The target was the divalent-cation tolerance protein CutA from the Parcubacteria group: MTILYLVAANESEADEIAASLLEQKLIACAKKFETKSIFRWQGEIKKASEVILLLETEDRLFDEIEKEIAKVHSHKTFVLASIPTDKVSRGVKEWLEEELKQP

The starting binder was an antibody Fv: VH: QVQLVQSGAEVRKPGASVTVSCKTSGYSYGYFRIVWVRQAPGQGLEWMGVISSKVDFTYFAQKFKGRVTLTRDTSTSTVFMELSSLRSDDTAIYYCARKEKDLSNEDSDEPKVFWGQGTLVTVSS VL: DIVMTQSPLSLPVTPGEAASISCRSSQSLVGSFARNLLDWYLQKPGQSPQLLIYLASNRYTGVPHRFSGSGSGTEFTLKISRVEAEDVGVYYCMQSLSDPTFGQGTKVEIK

In silico complex, binder last:
Amino acid sequence: MTILYLVAANESEADEIAASLLEQKLIACAKKFETKSIFRWQGEIKKASEVILLLETEDRLFDEIEKEIAKVHSHKTFVLASIPTDKVSRGVKEWLEEELKQP
Amino acid sequence: QVQLVQSGAEVRKPGASVTVSCKTSGYSYGYFRIVWVRQAPGQGLEWMGVISSKVDFTYFAQKFKGRVTLTRDTSTSTVFMELSSLRSDDTAIYYCARKEKDLSNEDSDEPKVFWGQGTLVTVSS
Amino acid sequence: DIVMTQSPLSLPVTPGEAASISCRSSQSLVGSFARNLLDWYLQKPGQSPQLLIYLASNRYTGVPHRFSGSGSGTEFTLKISRVEAEDVGVYYCMQSLSDPTFGQGTKVEIK
């Protein structure tokens, strides 16, 4: 299992991205979080409101997922990062195998 | 060029429903959204909801949840907006707009935005 | 919902005069990569709305250079350096950080 960290432009777009990826069996689950962020930008510290998705999938699908997100995401530049996992609880591997697009 | 053509004016009584269609020039392979905005006589613009061109996705402003339905027919390149339980204050011009990402321009976040001509819906008792 | 408040609501101008329209949001519109999720629209008399400015400060393709947007966070301004007759209409700001909402509109007209 790989977890992808995605920053969407807003809540509506996060929901649309999740729907697209689920429909194509590129992810098994999307967990959505509304957040407040504090970040460095052009030498200053800025604050923003951001929507984050944690996408539950497999590493082999990353390139295809990035390509699909780029079609839907309103911004040219967006954060998408892969977070590998070591171990998952019983049943998770079988669930991913059943729900995800086959190799 | 992308064009959006809406159905003609409608008259309804309170409590009825109305459907406004929005036909766009072809569903392209790219993703786009059809946004619905209304404008009561002499008033400002009010965002209602959005439907995706490709995925099974709709999103509505809280004010309209439960009364607005957005559907699409890809074979005719048409989106339908249904507003139910009509009230006199639903009298407005209803606009559709097509919003899409410009995938040909790597240097900007500029959207492509195209508007329908508007449809007058009159709700009179 | 994020409330968008425009000022003034009516703006009579003489052709060739500069015009300035203010838009204030009830909360910051700053999103990812420091983008301000605020757009400006113009609705000319009898026409559908049209996009003028996206992401607070970027002119949409085909929009004359006399239009400029500025501001960040909660306060935004649309300026018209020299108003022309075809600039008559109602100007709206809109936020898309959350469920989109419009300001009340600013009617620009020739006096």

The site combined a helical face bearing Glu16, Ser20 and Val72, a loop running from His73 to Val79, and strands carrying Phe39, Trp41 and Ser49. The heavy chain covered the helices, the light chain met the strands, and both reached the loop. Target residues appear here without a prefix, while antibody residues are marked H: or L: and numbered sequentially along each chain. All structures and outcomes came from computational prediction, and nothing was measured in a laboratory. Each mutant was made from, and compared with, the best design to that point, called the working design.

The first mutant combined H:Asp109→His, L:Phe33→Lys, L:Arg35→Lys and L:Ser96→Asn. L:Phe33 had rested against Trp41, Thr77, Phe78 and Val79. H:Asp109 and L:Arg35 had touched His75 and hydrogen-bonded to the loop backbone, and the backbone of L:Ser96 had bonded to Asn10. Predicted binding was far weaker, and no reliable pose emerged. Placing a charged lysine against a largely nonpolar patch was a plausible cause, although the other mutations could have contributed.

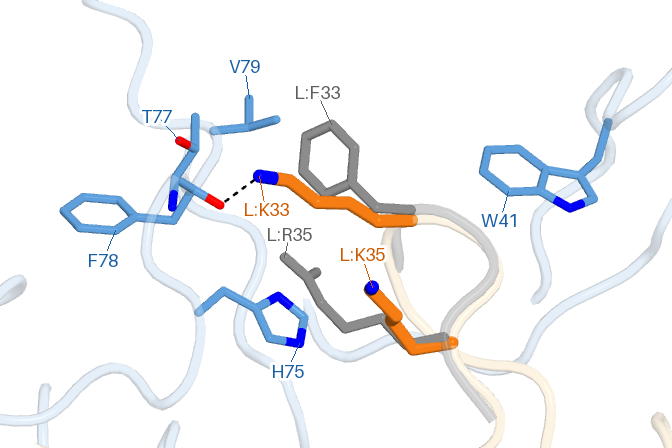
L:Phe33→Lys and L:Arg35→Lys beside Trp41, His75 and Thr77 to Val79, with old side chains gray, new ones orange and target residues blue. In every panel, a dashed line is a polar contact in that particular model; the text goes by what most predictions agree on, which may be fewer bonds.

The second mutant carried H:Tyr59→Arg, H:Asp107→Gln, L:Phe33→Trp and L:Ser96→Thr. The old residues had contacted, respectively, Ser12, Lys76 through a salt bridge, the nonpolar patch, and Asn10. Predicted binding was essentially unchanged, and the starting design was kept. H:Arg59 formed salt bridges with Glu11 and Asp15, while the bridge to Lys76 disappeared. L:Trp33 stayed on the patch and bonded to the Thr77 backbone, which L:Arg35 released. Gains and losses may have cancelled.

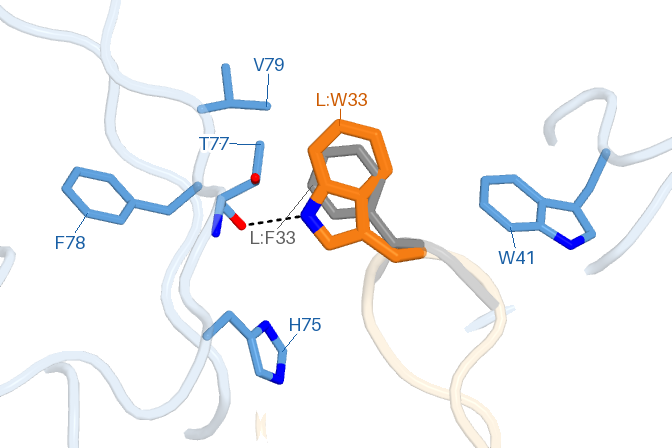
L:Phe33→Trp among Trp41, His75, Thr77, Phe78 and Val79.

Next came H:Asp56→Asn, L:Val30→Tyr, L:Ser96→Tyr and L:Leu97→Ala. H:Asp56 had only grazed Ala19 and Glu23, and L:Val30 had touched Ala48 and paired its backbone with that of Ser49. L:Ser96 had bonded to Asn10, and L:Leu97 had leaned on Ser49. This mutant outperformed the start in silico and became the working design. L:Tyr30 gave up the backbone pairing but spread across Phe39, Lys46 and Ala48. L:Tyr96 added a hydrogen bond to His75, and the H:Asn56 backbone bonded to Glu23, although L:Ala97 made little contact and L:Phe33 left Trp41. The reach of the tyrosines and the removal of an acid near Glu23 may both have helped.

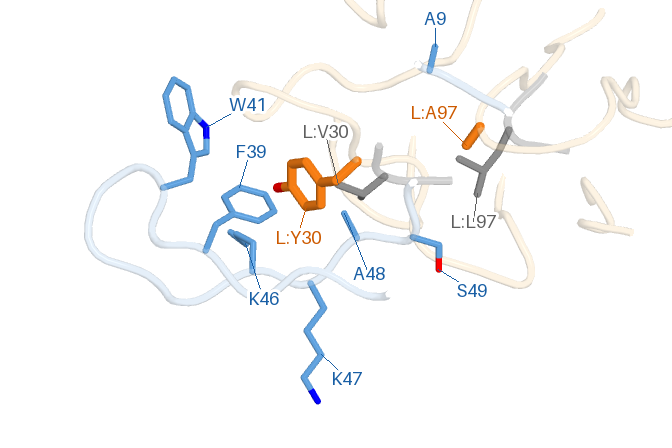
L:Val30→Tyr and L:Leu97→Ala with Ala9, Phe39, Trp41 and Lys46 to Ser49.

H:Tyr29→Ser and H:Ser53→Asn altered residues that had no lasting contact with the target. Predicted binding was stronger, and both mutations were carried forward. Neither new residue engaged the target, and H:Phe57 lost its contact with Ala19, so the contacts did not explain the gain.

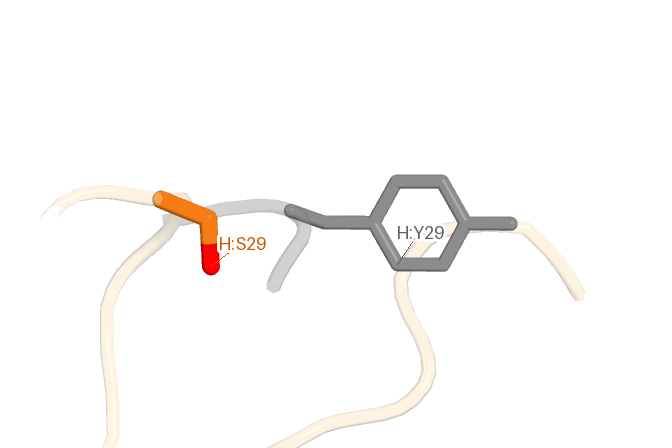
H:Tyr29→Ser, with the old binder superimposed on the new pose and no target residue near enough to draw.

The fifth mutant joined H:Arg33→Gln, H:Tyr59→Ala, L:Tyr30→Glu and L:Arg35→Ser. H:Arg33 had formed a salt bridge with Glu16 and bonded to the Val72 backbone, and H:Tyr59 had covered Glu11 and Ser12. L:Tyr30 had lain across the strands, and L:Arg35 had held His75 and Thr77. The mutant underperformed in silico by a wide margin. H:Gln33 offered Glu16 only a neutral hydrogen bond, L:Glu30 made just a backbone bond to Ser49, and H:Ala59 and L:Ser35 scarcely reached the target. Losing charge pairing and packing in several places probably accounted for the drop.

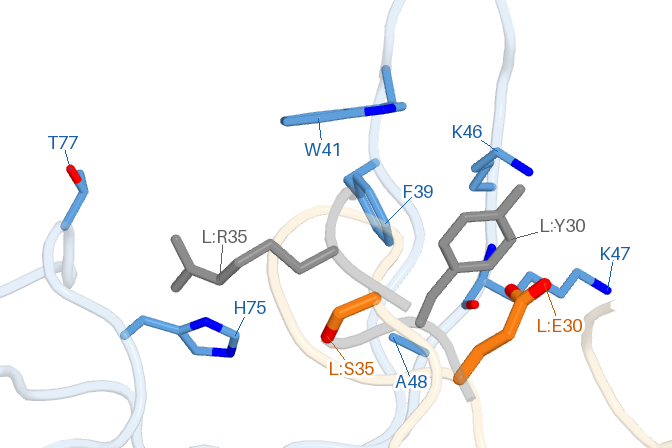
L:Tyr30→Glu and L:Arg35→Ser with Phe39, Lys46, Ala48, His75 and Thr77.

H:Ser52→Asn and L:Ser98→Pro replaced serines that had lightly brushed Glu16 and Asn10, respectively. Predicted binding was reduced. H:Asn52 pressed against Glu16 and hydrogen-bonded to it, but L:Tyr96 lost its bond to His75 and L:Leu37 moved off Ala9. The proline may have reshaped its loop, or the larger asparagine may have shifted the fit.

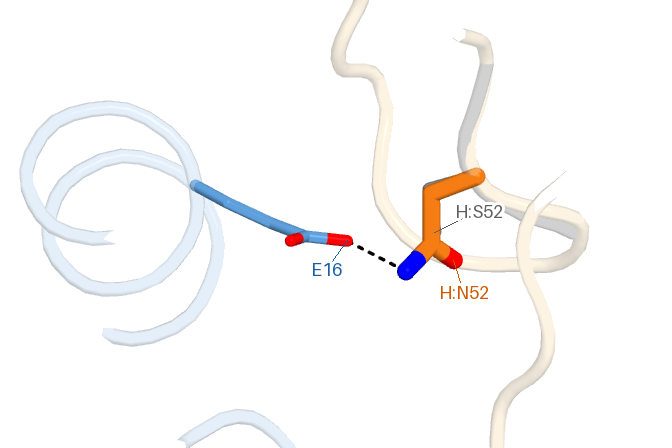
H:Ser52→Asn next to Glu16.

The seventh mutant paired H:Val55→Ile with H:Leu103→Asp. The valine had sat on Ala19 and Ser20, and the leucine had skimmed Ala70. The mutant performed about as well in silico as the working design, which was retained. H:Ile55 lay against Glu16 and Ser20, and H:Asp103 found no stable partner. Exchanging one branched nonpolar side chain for another apparently preserved the fit, while the marginal leucine contact seemed dispensable.

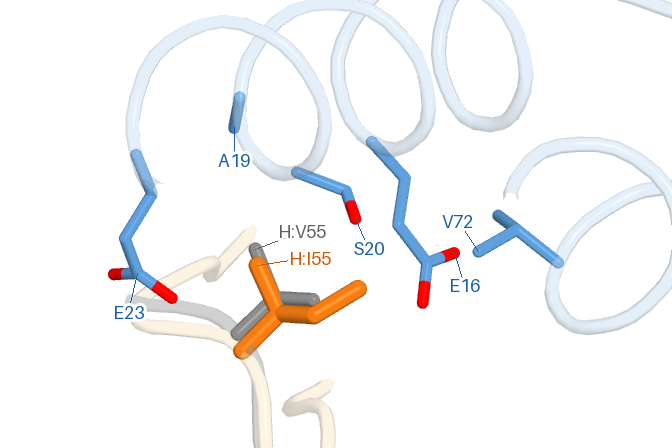
H:Val55→Ile with Glu16, Ala19, Ser20, Glu23 and Val72.

H:Tyr31→Met, H:Asn56→Arg, H:Phe57→Gln and L:Tyr96→Lys followed. H:Tyr31 had bonded to Glu16 and touched Val72, H:Asn56 had bonded to Glu23, and H:Phe57 had covered Ser12, Asp15 and Glu16. L:Tyr96 had linked Asn10 and His75. The result was expected to be a much weaker binder, and it could not be placed on the target with confidence. Replacing three aromatic rings with flexible side chains probably removed well-fitted surface, but no single mutation could be blamed.

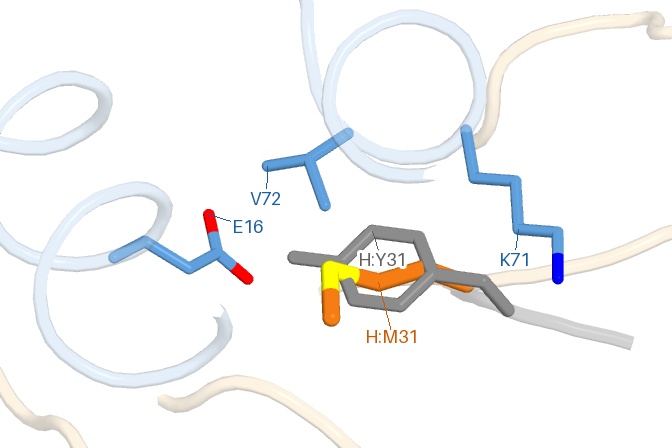
H:Tyr31→Met with Glu16, Lys71 and Val72.

The ninth mutant combined H:Lys54→Pro and H:Val55→Pro with the reversions L:Tyr30→Val and L:Ala97→Leu. H:Lys54 had hardly reached Glu23, and H:Val55 had rested on Ala19 and Ser20. L:Tyr30 had spanned Phe39, Lys46 and Ala48, and L:Ala97 had grazed Ala9 and Asn10. Predicted binding was greatly reduced. The reverted residues recovered their Ser49 contacts, but the tyrosine's packing on Phe39 and Lys46 was gone. H:Pro55 still met the helix, while H:Phe57 left Ser12 and H:Tyr59 left Glu11. Consecutive prolines may have strained that loop, compounding the loss of the ring.

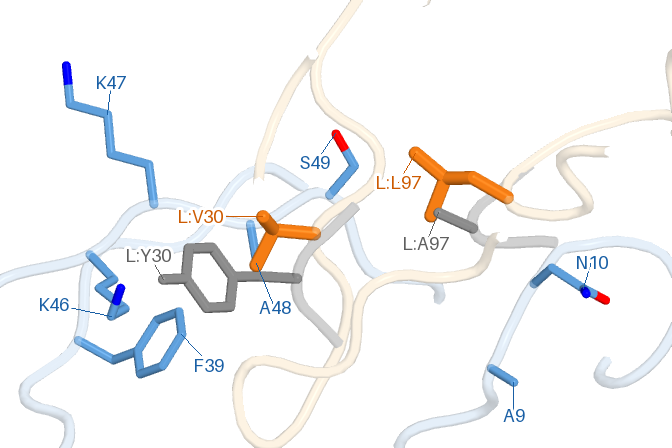
L:Tyr30→Val and L:Ala97→Leu with Ala9, Asn10, Phe39 and Lys46 to Ser49.

L:Arg35→Ile and L:Tyr96→Ser changed residues that had each both touched His75 and hydrogen-bonded to it. This mutant underperformed the working design in silico. L:Ile35 kept the packing but bonded to neither His75 nor Thr77, and L:Ser96 retained only the backbone bond to Asn10. Depriving the histidine of these polar partners was the likely cost.

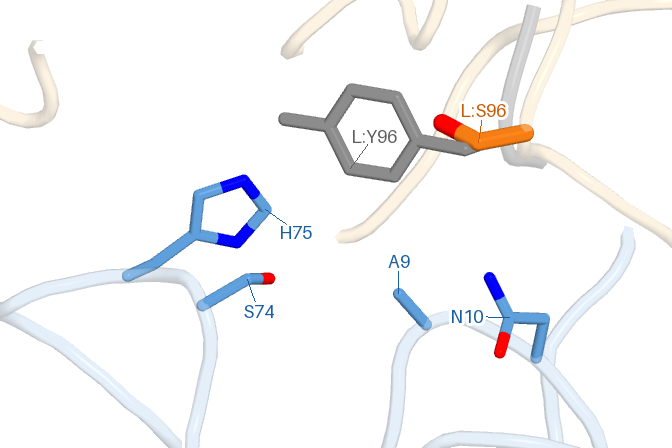
L:Tyr96→Ser with Ala9, Asn10, Ser74 and His75.

The eleventh mutant contained H:Ser108→Gln, L:Ser32→Pro, L:Phe33→Leu and L:Arg35→Leu. H:Ser108 had brushed Lys76, and L:Ser32 had bonded to Glu50. L:Phe33 had covered Thr77 to Val79, and L:Arg35 had held His75 and Thr77. Predicted binding was about the same, so the mutations were not kept. H:Gln108 lay against Lys76, L:Pro32 against Val7, Ala9 and Glu50, L:Leu33 against Thr77 and Val79, and L:Leu35 against His75. New packing may have offset the lost hydrogen bonds. L:Arg35 was thus replaceable in this setting, where L:Tyr96 remained.

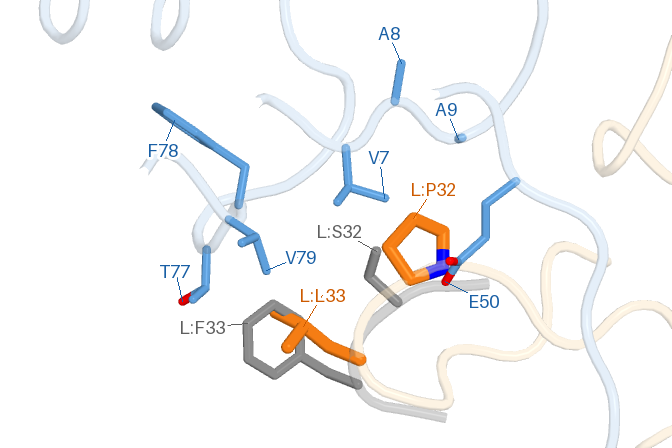
L:Phe33→Leu and L:Ser32→Pro with Val7 to Ala9, Glu50 and Thr77 to Val79.

H:Arg33→Tyr and H:Val55→Lys altered the salt-bridge partner of Glu16 and the residue lying on Ala19 and Ser20. Predicted binding was much weaker. H:Tyr33 still hydrogen-bonded to Glu16 and the Val72 backbone, but it supplied no charge. H:Lys55 made only glancing contacts, and neighbouring H:Asn56 lost its bond to Glu23. The missing ion pair, the lost nonpolar packing or both could have been responsible.

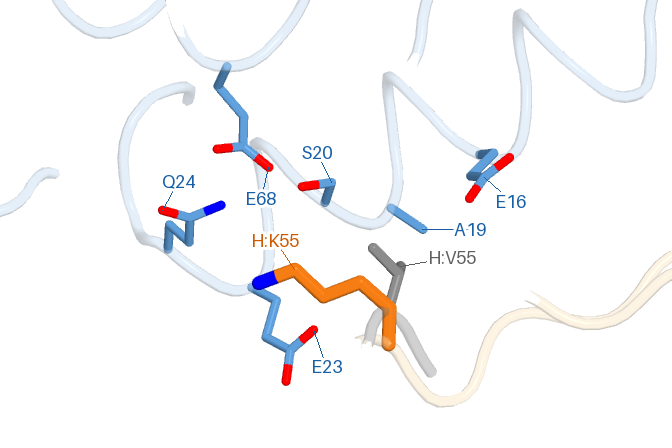
H:Val55→Lys with Glu16, Ala19, Ser20, Glu23, Gln24 and Glu68.

H:Phe57→Gly and H:Tyr59→Phe came next. The phenylalanine had covered Ser12, Asp15 and Glu16, and the tyrosine had covered Glu11 and Ser12. In silico, the mutant underperformed severely. H:Phe59 preserved the tyrosine's contacts, whereas H:Gly57 no longer engaged the target. This pointed to loss of the ring at H:57, perhaps together with the flexibility of glycine, although that mutation was not tested alone.

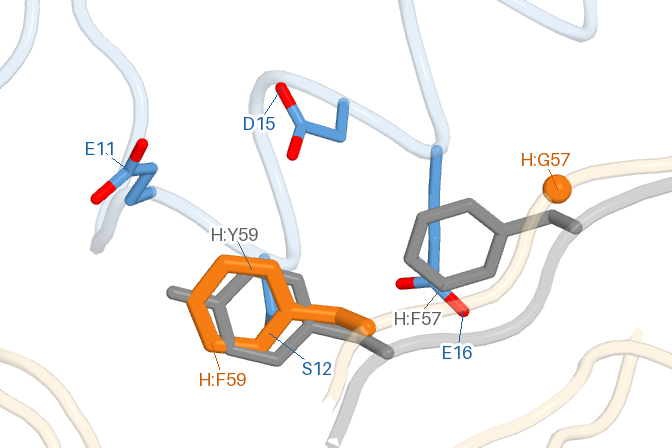
H:Tyr59→Phe and H:Phe57→Gly with Glu11, Ser12, Asp15 and Glu16.

The fourteenth mutant brought together H:Ser52→Ala, H:Val55→Ile, H:Lys99→Glu and H:Lys101→Asn. H:Ser52 had grazed Glu16, H:Val55 had touched Ala19 and Ser20, and H:Lys99 had made no persistent contact. H:Lys101 had bonded to the backbones of Ala70, His73 and His75 while lying along His75 and Lys76. Predicted binding was improved, and this became the working design. H:Ile55 extended its packing to Glu23, and H:Asn101 kept the bonds to Ala70 and His73, while H:Ala52 and H:Glu99 added no contacts. Nearby, H:Phe57 traded Ser12 for Ala19, and H:Leu103 settled on Lys71. Since isoleucine had brought no gain in the seventh mutant, the other mutations probably contributed, perhaps by reducing positive charge in a loop facing Lys71 and Lys76.

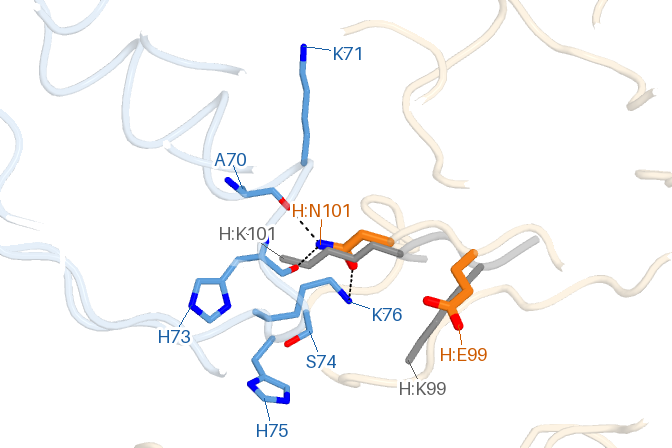
H:Lys101→Asn and H:Lys99→Glu with Ala70, Lys71 and His73 to Lys76.

H:Tyr59→Ser and H:Asn105→Ile replaced the ring over Glu11 and Ser12 and a residue whose backbone had bonded to Lys76. This mutant was expected to be a weaker binder. H:Ile105 kept the backbone bond, but H:Ser59 exchanged the ring's packing for a hydrogen bond to Ser12. Elsewhere, H:Tyr31 no longer packed against Glu16, nor H:Leu103 against Lys71. A small polar side chain seemed a poor substitute for bulk at H:59.

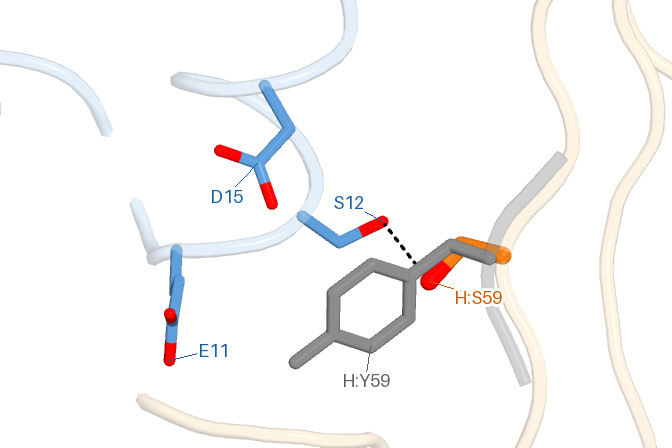
H:Tyr59→Ser with Glu11, Ser12 and Asp15.

The best design overall was the fourteenth mutant, which also carried the mutations of the third and fourth. Its interface was confidently modelled, and its predicted binding was far stronger than that of the start. Its sequence was: VH: QVQLVQSGAEVRKPGASVTVSCKTSGYSSGYFRIVWVRQAPGQGLEWMGVIANKINFTYFAQKFKGRVTLTRDTSTSTVFMELSSLRSDDTAIYYCAREENDLSNEDSDEPKVFWGQGTLVTVSS VL: DIVMTQSPLSLPVTPGEAASISCRSSQSLYGSFARNLLDWYLQKPGQSPQLLIYLASNRYTGVPHRFSGSGSGTEFTLKISRVEAEDVGVYYCMQYASDPTFGQGTKVEIK

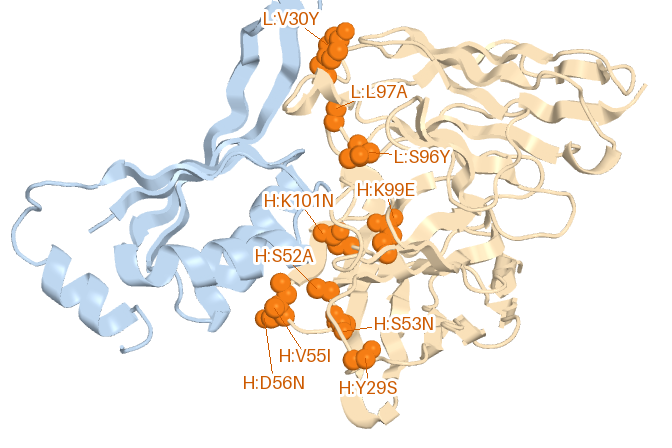
The whole final complex, with the target pale blue, the binder pale orange and side chains that differ from the start as orange spheres.

On the acidic helical face, the predictions favored an arginine at H:33 to pair with Glu16, surrounded by close packing. That packing came from aromatic rings at H:31 and H:57, valine or isoleucine at H:55, and a large side chain such as tyrosine at H:59. Along the His75 loop, they favored hydrogen bonds to the target backbone from H:Asn101 and H:Asp109, and a tyrosine at L:96 to reach the histidine. L:Arg35 supported this region, although leucine was tolerated alongside other mutations. Toward the strands, the preferred designs placed tyrosine at L:30 over Phe39 and Lys46, and phenylalanine at L:33 by Val79, where tryptophan and leucine were also tolerated.

Because mutations always came in groups, these assignments remained inferences. With that caution, the predictions argued against lysine at the nonpolar contacts L:33 and H:55, and against consecutive prolines at H:54 and H:55. They likewise disfavored removing the charge opposite Glu16, trading the rings on the helical face for small residues, and stripping His75 of its hydrogen-bond partners.